Engineer: Which surface of this bacterial Toprim domain-containing protein does our nanobody cover?

Analyst: A patch made mostly of loops in the target's C-terminal half, with a few helical residues. Structures and binding effects here are all computed, not measured.

Engineer: The target is: MAIVNKVIIVEGKSDKKRVQQVIAEPVNIICTHGTMSIDKLDDMIESLYDKQVFVLADSDDEGDRIRNWFKRYLSESEHIFIDKTYCQVANCPKQYLAHVLSKHGFTCKKETPLLPNINNERLVLVNE

The starting nanobody, numbered sequentially rather than by an antibody scheme, is: EVQLVESGGGLVQAGGSLRLSCVASGISVGINLLAWYRQPPGNERDWVATIFKGLIDYADSVKGRFTVSRDNAKNTLYLQMNSLEPEDTATYYCWDDENNIWGQGTLVTVSS

Predicted complex (target, then binder):
């Protein structure tokens, strides 16, 4: 069994599946399933000992609760943000998610060149 | 089966205009992230533009000259190319991010 030092925390199974489609290195992906009980939090902390932890949650109330918990109880965790005007984690285009994860030091599957301006605040809305 | 079919390429004089089409099947142009790429003769494929929902972005080399649009009813993506330059000569491809599928390409030749 390979030693996995990086952990990504996501909200649910569809988020995990989307990340798995993009990541090209060993990573442990843990789902909170939208609910954080005290017993599950204690177990989670024990499993995260000496791991490099990244929190990848949507920019909504549920994601904020998860982020705030990790900020309080695992302050070393790094937080990855997805622009909610663009997508949520589970339906995020693969190339955009790869771009975001690469900024946080992940090796991602090589498909096409990264989209240079997806995270750019100069988004232009046009008729479909 | 996901399929993308480009058309509209041809020979055009510098300063001219051309509109490319990419007809999609198996996916929706209103849902998927789609992009235009081009491959100049003897060179690597270069990114041109991307569209996802209401978001559109362009390579610096084509900003202000190229416009991406789509027709959801025809499930078709367009690339309007104006003020064409000889360096725009390339085979143009549309690409679907979800399935990593390319079209067959359509050749654009810009003469001086």
């Amino acid at each position: 069994m390979a030693i996995v030092n990086k952990v990504i925390i996501v909200e649910g199974k569809s988020d995990k599946k989307r990340v798995q489609q993009v990541i090209a290195e060993p990573v442990n992906i843990i789902c909170t399933h939208g609910t954080m009980s005290i017993d599950k939090l204690d177990d989670m902390i024990e499993s995260l000992y000496d791991k490099q932890v990244f929190v990848l949650a949507d920019s909504d109330d549920e994601g904020d609760r998860i982020r705030n918990w990790f900020k309080r109880y695992l302050s070393e965790s790094e937080h990855i943000f997805i622009d909610k005007t663009y997508c949520q984690v589970a339906n995020c285009p693969k190339q955009y998610l790869a771009h975001v994860l690469s900024k946080h030091g992940f090796t991602c599957k090589k498909e096409t060149p990264l989209l240079p301006n997806i995270n750019n605040e100069r988004l232009v809305l046009v008729n479909e | 089966e996901v399929q993308l079919v480009e058309s509209g390429g041809g020979l055009v004089q510098a300063g001219g205009s051309l509109r490319l089409s990419c007809v999609a099947s198996g996916i929706s142009v209103g849902i998927n992230l789609l992009a235009w790429y081009r491959q100049p003769p003897g060179n690597e494929r270069d990114w041109v533009a991307t569209i996802f929902k209401g978001l559109i972005d362009y390579a610096d080399s084509v900003k202000g000259r190229f416009t991406v649009s789509r027709d959801n009813a025809k499930n078709t993506l367009y690339l309007q190319m104006n003020s064409l330059e000889p360096e725009d000569t390339a085979t143009y491809y549309c690409w679907d991010d979800e399935n990593n599928i390319w079209g067959q390409g359509t050749l654009v030749t810009v003469s001086s």

Take D to N at position 97, in CDR3. The start has no reliable pose, so its contacts are unknown. Is the replacement enhancing, neutral or detrimental?

Analyst: Detrimental, by prediction. The design also lacks a reliable pose, so no contact explains the cost of removing this charge.

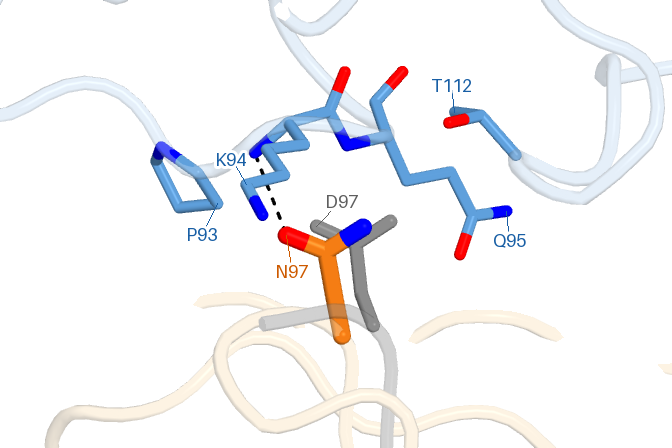
D to N at position 97 near target P93, K94 and Q95, with the old side chain gray, the new orange and the target blue. The close-ups each come from a single predicted structure, whose polar contacts are dashed; the text goes by what most predictions agree on, which may be fewer bonds.

Engineer: Does G to R at position 54, in CDR2, make a stronger or weaker binder?

Analyst: Neither; it is predicted to be about on par, and still has no settled pose. We keep G54.

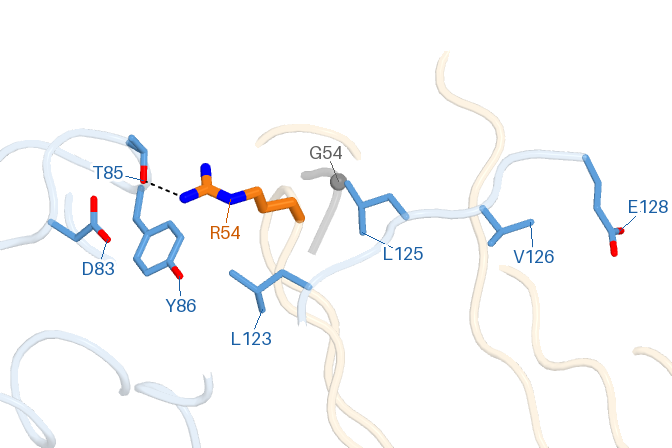
G to R at position 54, with target T85, Y86 and V126.

Engineer: Could L to M at position 33, in CDR1, boost binding?

Analyst: No, predicted binding falls. Methionine is more flexible, but without a dependable pose the cause stays open.

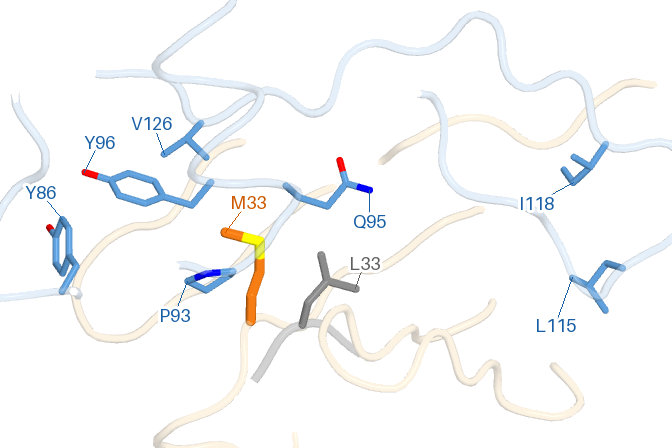
L to M at position 33, with target P93, Q95 and Y96.

Engineer: Does F to L at position 52, in CDR2, undermine the running best?

Analyst: Yes, modelled binding weakens. The aromatic ring may matter, though neither design is placed well enough to say why.

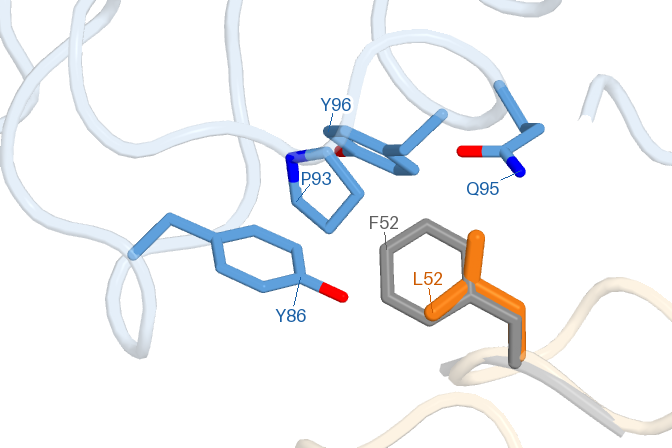
F to L at position 52, with target Y86, P93 and Y96.

Engineer: How would you classify I to R at position 56 together with N to V at position 100, neither having known contacts?

Analyst: Enhancing in the prediction, and this becomes the running best, with a defined pose. Binder R56 forms a salt bridge with target E128, packs against V126 and makes a backbone-to-backbone hydrogen bond with V124. Binder V100 rests against target E111. Either replacement could be responsible.

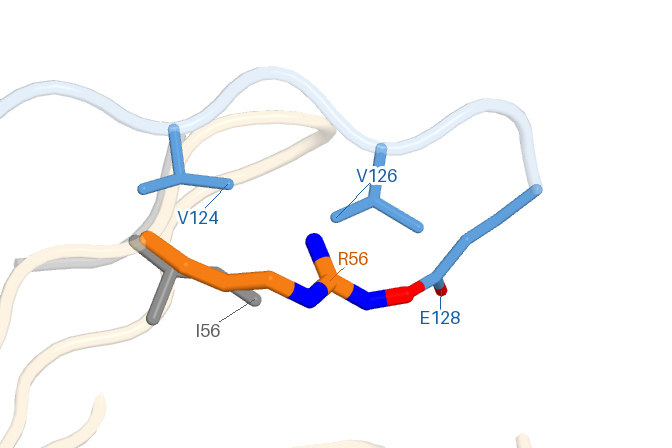
I to R at position 56, with target V124, V126 and E128.

Engineer: Next is D to W at position 57, where the aspartate only grazes target P116, I118 and their neighbors. Stronger or weaker?

Analyst: Stronger, as modelled, so it is carried forward. W57 packs against target Y96, L115, P116 and I118 and hydrogen-bonds to the P116 backbone. A large ring probably suits this nonpolar patch better than a carboxylate. The pose shifts: binder L33 and T50 reach target Q95, while binder V100 leaves target E111.

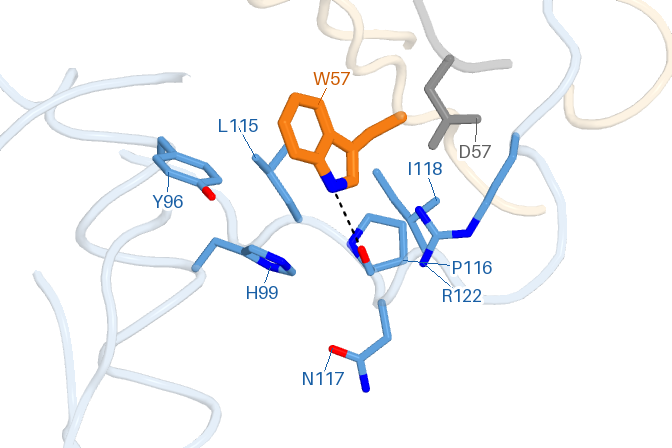
D to W at position 57, with target Y96, L115, P116 and I118.

Engineer: Binder E98 has a salt bridge with target R18 and a backbone hydrogen bond to K94. Could E to R at position 98 boost binding?

Analyst: No, predicted binding drops sharply. R98 holds no steady contact, and the pose shifts, costing packing on target P113, L115 and I118. A positive charge is probably unwelcome beside two basic residues.

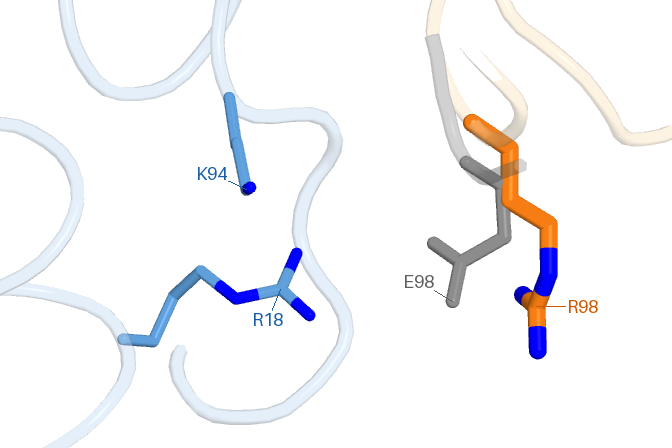
E to R at position 98, with target R18 and K94.

Engineer: Now F to Y at position 52 with D to G at position 97. F52 lies against target Y86, C87, P93 and Y96. D97 packs on target P93 and K94 and hydrogen-bonds to the K94 and Q95 backbone. Does the pair undermine the running best?

Analyst: Yes, severely in the prediction, leaving no reliable pose. Glycine removes the side-chain hydrogen bonds and tyrosine's hydroxyl may crowd its neighbors, but the effects can't be separated.

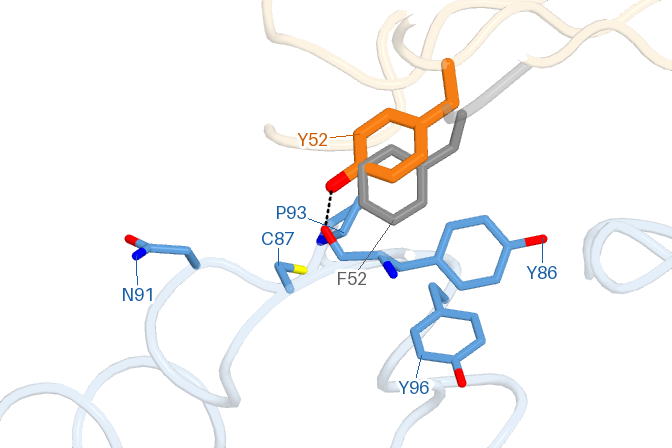
F to Y at position 52, with target Y86, C87, P93 and Y96.

Engineer: Classify T to M at position 50 with R to L at position 56. T50 hydrogen-bonds to target Q95 and touches L115; R56 now leans on target V124.

Analyst: Strongly detrimental, as computed, with no settled pose. Losing either the hydroxyl or the charge could be the cause.

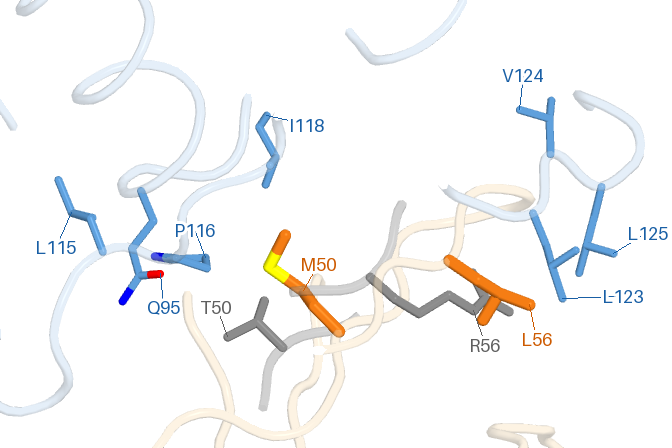
T to M at position 50 and R to L at position 56, with target Q95, L115 and V124.

Engineer: Consider A to P at position 35, which has no steady contact, plus D to S at position 97, which grips the target's K94 and Q95 backbone. Stronger or weaker?

Analyst: Predicted to be much weaker, without a dependable pose. Proline could distort the binder's strand, or serine could be too short for those bonds.

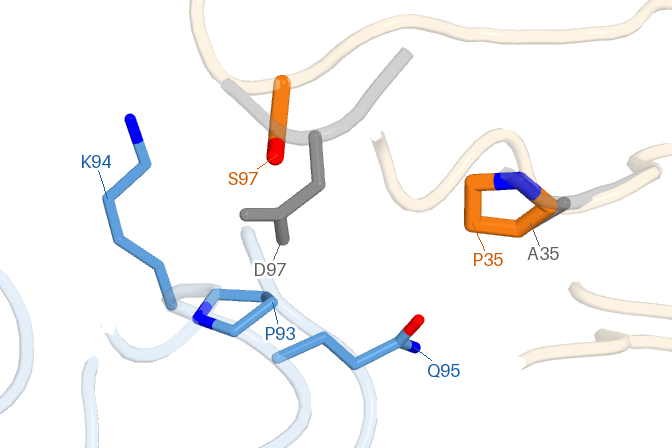
A to P at position 35 and D to S at position 97, overlaid on the earlier pose with target P93, K94 and Q95.

Engineer: Binder Y58 only brushes target P116. Could Y to L at position 58 boost binding?

Analyst: No, binding is expected to stay level. Leucine brushes the same proline, suggesting a peripheral position, although binder W57 loses target I118. We keep Y58.

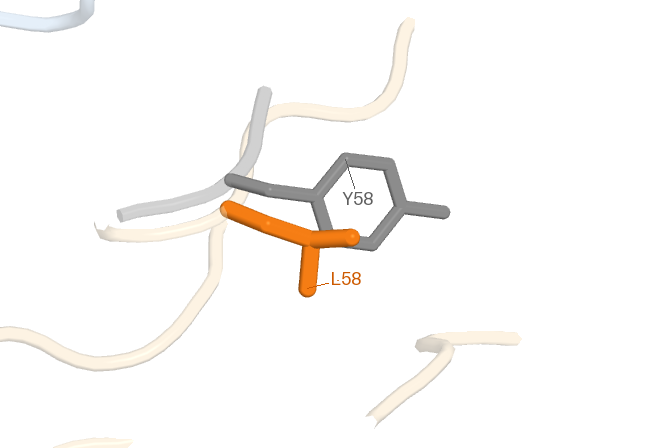
Y to L at position 58, with no target residue close enough to draw.

Engineer: Take W to I at position 57 with D to I at position 97. W57 covers the patch around target P116, and D97 binds the target's K94 and Q95 backbone. Does this undermine the running best?

Analyst: Yes, modelled binding falls steeply and the pose becomes uncertain. Isoleucine offers neither a broad ring nor side-chain hydrogen bonds, so both replacements are suspects.

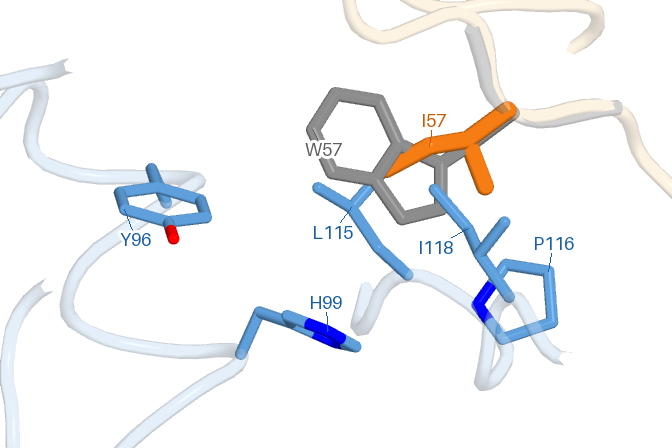
W to I at position 57, overlaid on the earlier pose with target Y96, L115, P116 and I118.

Engineer: How do you classify T to F at position 50 alone, where threonine meets target Q95 and L115?

Analyst: Heavily detrimental by prediction, with no reliable pose. Like methionine, phenylalanine is larger and lacks a hydroxyl, so this spot probably needs something small or polar.

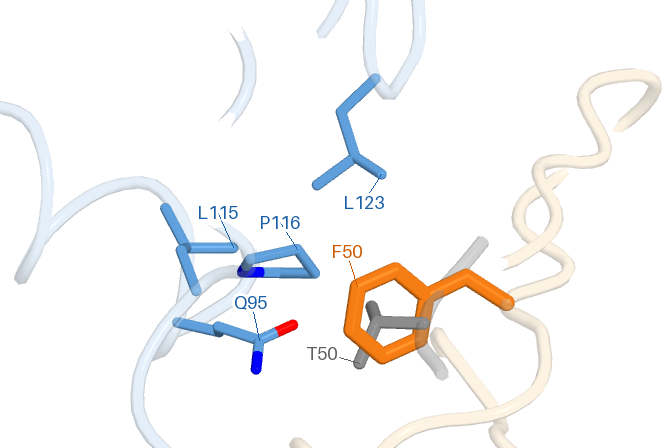
T to F at position 50, with target Q95, L115 and P116.

Engineer: Binder G54 scarcely reaches target Y86. Is G to Y at position 54 stronger or weaker?

Analyst: Weaker, as computed. Tyrosine only skims target T85, Y86 and V126 to E128. The pose shifts, adding CDR3 packing but breaking binder T50's bond to target Q95 and binder F52's contact with target C87. That trade may be unfavorable.

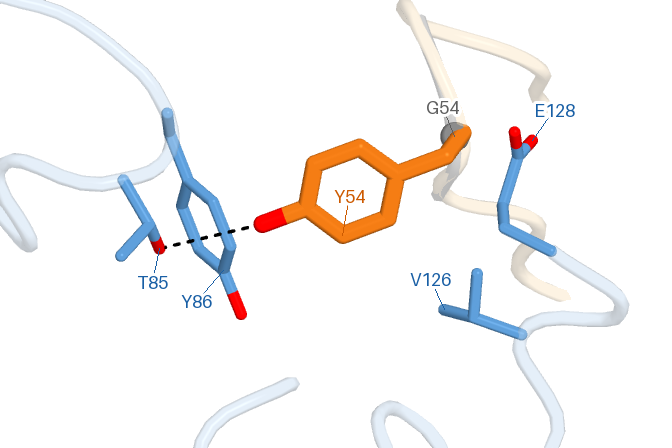
G to Y at position 54, with target T85, Y86, V126 and E128.

Engineer: Could Y to W at position 58 with E to L at position 98 boost binding? Y58 grazes target P116, and E98 pairs with target R18.

Analyst: No, predicted binding declines. Neither new residue makes steady contact, and the shifted pose rearranges packing around target L115. The lost salt bridge is a plausible cause, though W58 may contribute.

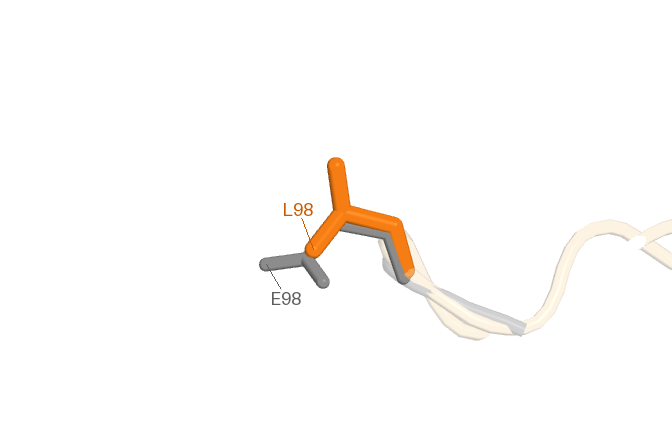
E to L at position 98, with no target residue close enough to draw.

Engineer: Binder L33 sits against target P93, Q95 and Y96. Does L to I at position 33 undermine the running best?

Analyst: Yes, the predicted loss is large, and no dependable pose remains. Since methionine also did worse, leucine's shape seems to matter beyond hydrophobicity.

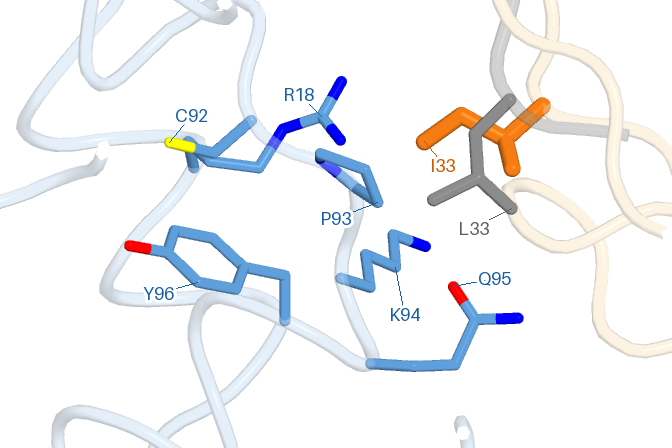
L to I at position 33, with target P93, Q95 and Y96.

Engineer: Classify D to Y at position 97, the aspartate that holds the target's K94 and Q95 backbone.

Analyst: Very detrimental in the model. The binder adopts a different pose, with Y97 against target Y86 and P93 and bonded to the N91 backbone. Even asparagine did worse earlier, so a compact carboxylate probably suits this site best.

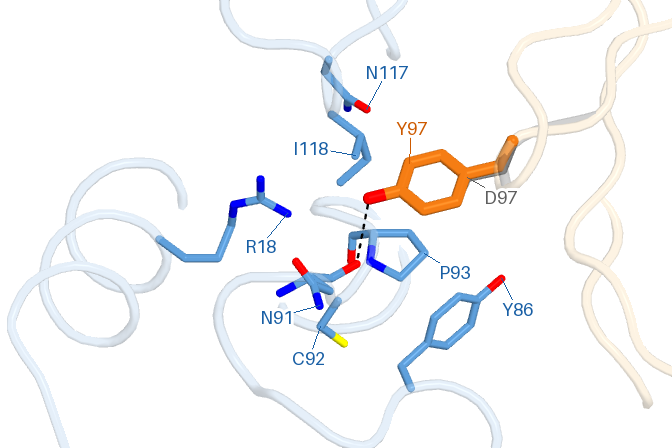
D to Y at position 97, with target Y86, N91 and P93.

Engineer: Binder L55 packs against target Y86 and Y96. Is L to F at position 55 stronger or weaker?

Analyst: Much stronger by prediction, making it the running best. F55 lies against target Y86 and V126. The pose shifts: binder Y37 hydrogen-bonds to target Q95, W47 trades target L115 for I118, and W57 reaches target Y86, while binder L33 loses target Q95 and Y96. The ring probably helps gather aromatic packing around target Y86.

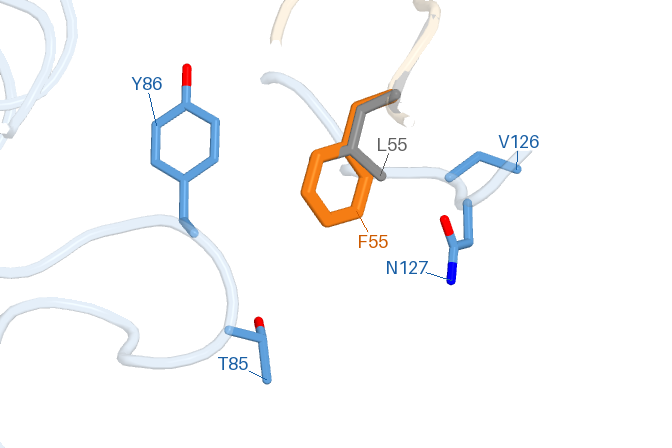
L to F at position 55, with target T85, Y86 and V126.

Engineer: Which design is best overall?

Analyst: That one, carrying F55, R56, W57 and V100. Its modelled interface is confident, and its predicted binding far exceeds the start's. Its sequence is: EVQLVESGGGLVQAGGSLRLSCVASGISVGINLLAWYRQPPGNERDWVATIFKGFRWYADSVKGRFTVSRDNAKNTLYLQMNSLEPEDTATYYCWDDENVIWGQGTLVTVSS

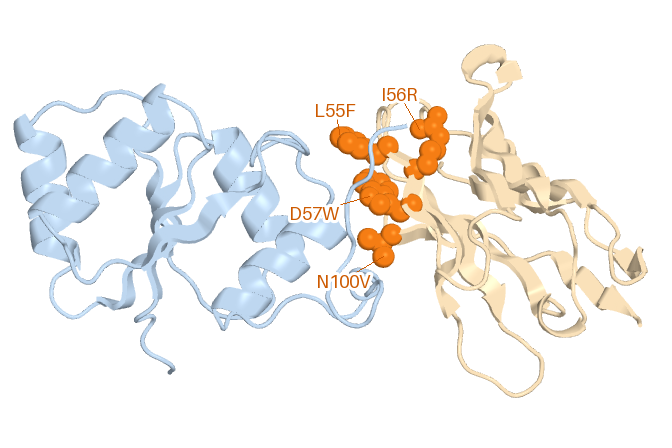
The final complex, target pale blue and binder pale orange, with side chains that differ from the start as orange spheres.

Engineer: What does this target want from a binder?

Analyst: The predictions favor aromatics at binder positions 52, 55 and 57 around target Y86, with W57 also reaching target L123 and L125. Binder Y37, W47, W95 and W102 add packing along the target's loop from T112 to L123.

They also favor acidic residues in CDR3: D97 for the target's K94 and Q95 backbone, and E98 for target R18. Binder R56 pairs with target E128 and V100 touches target E111, though neither replacement was assessed alone.

Keep leucine at binder position 33, against target P93, and avoid bulky nonpolar residues at 50, tyrosine at 54, a positive charge at 98 and replacing the aspartate at 97.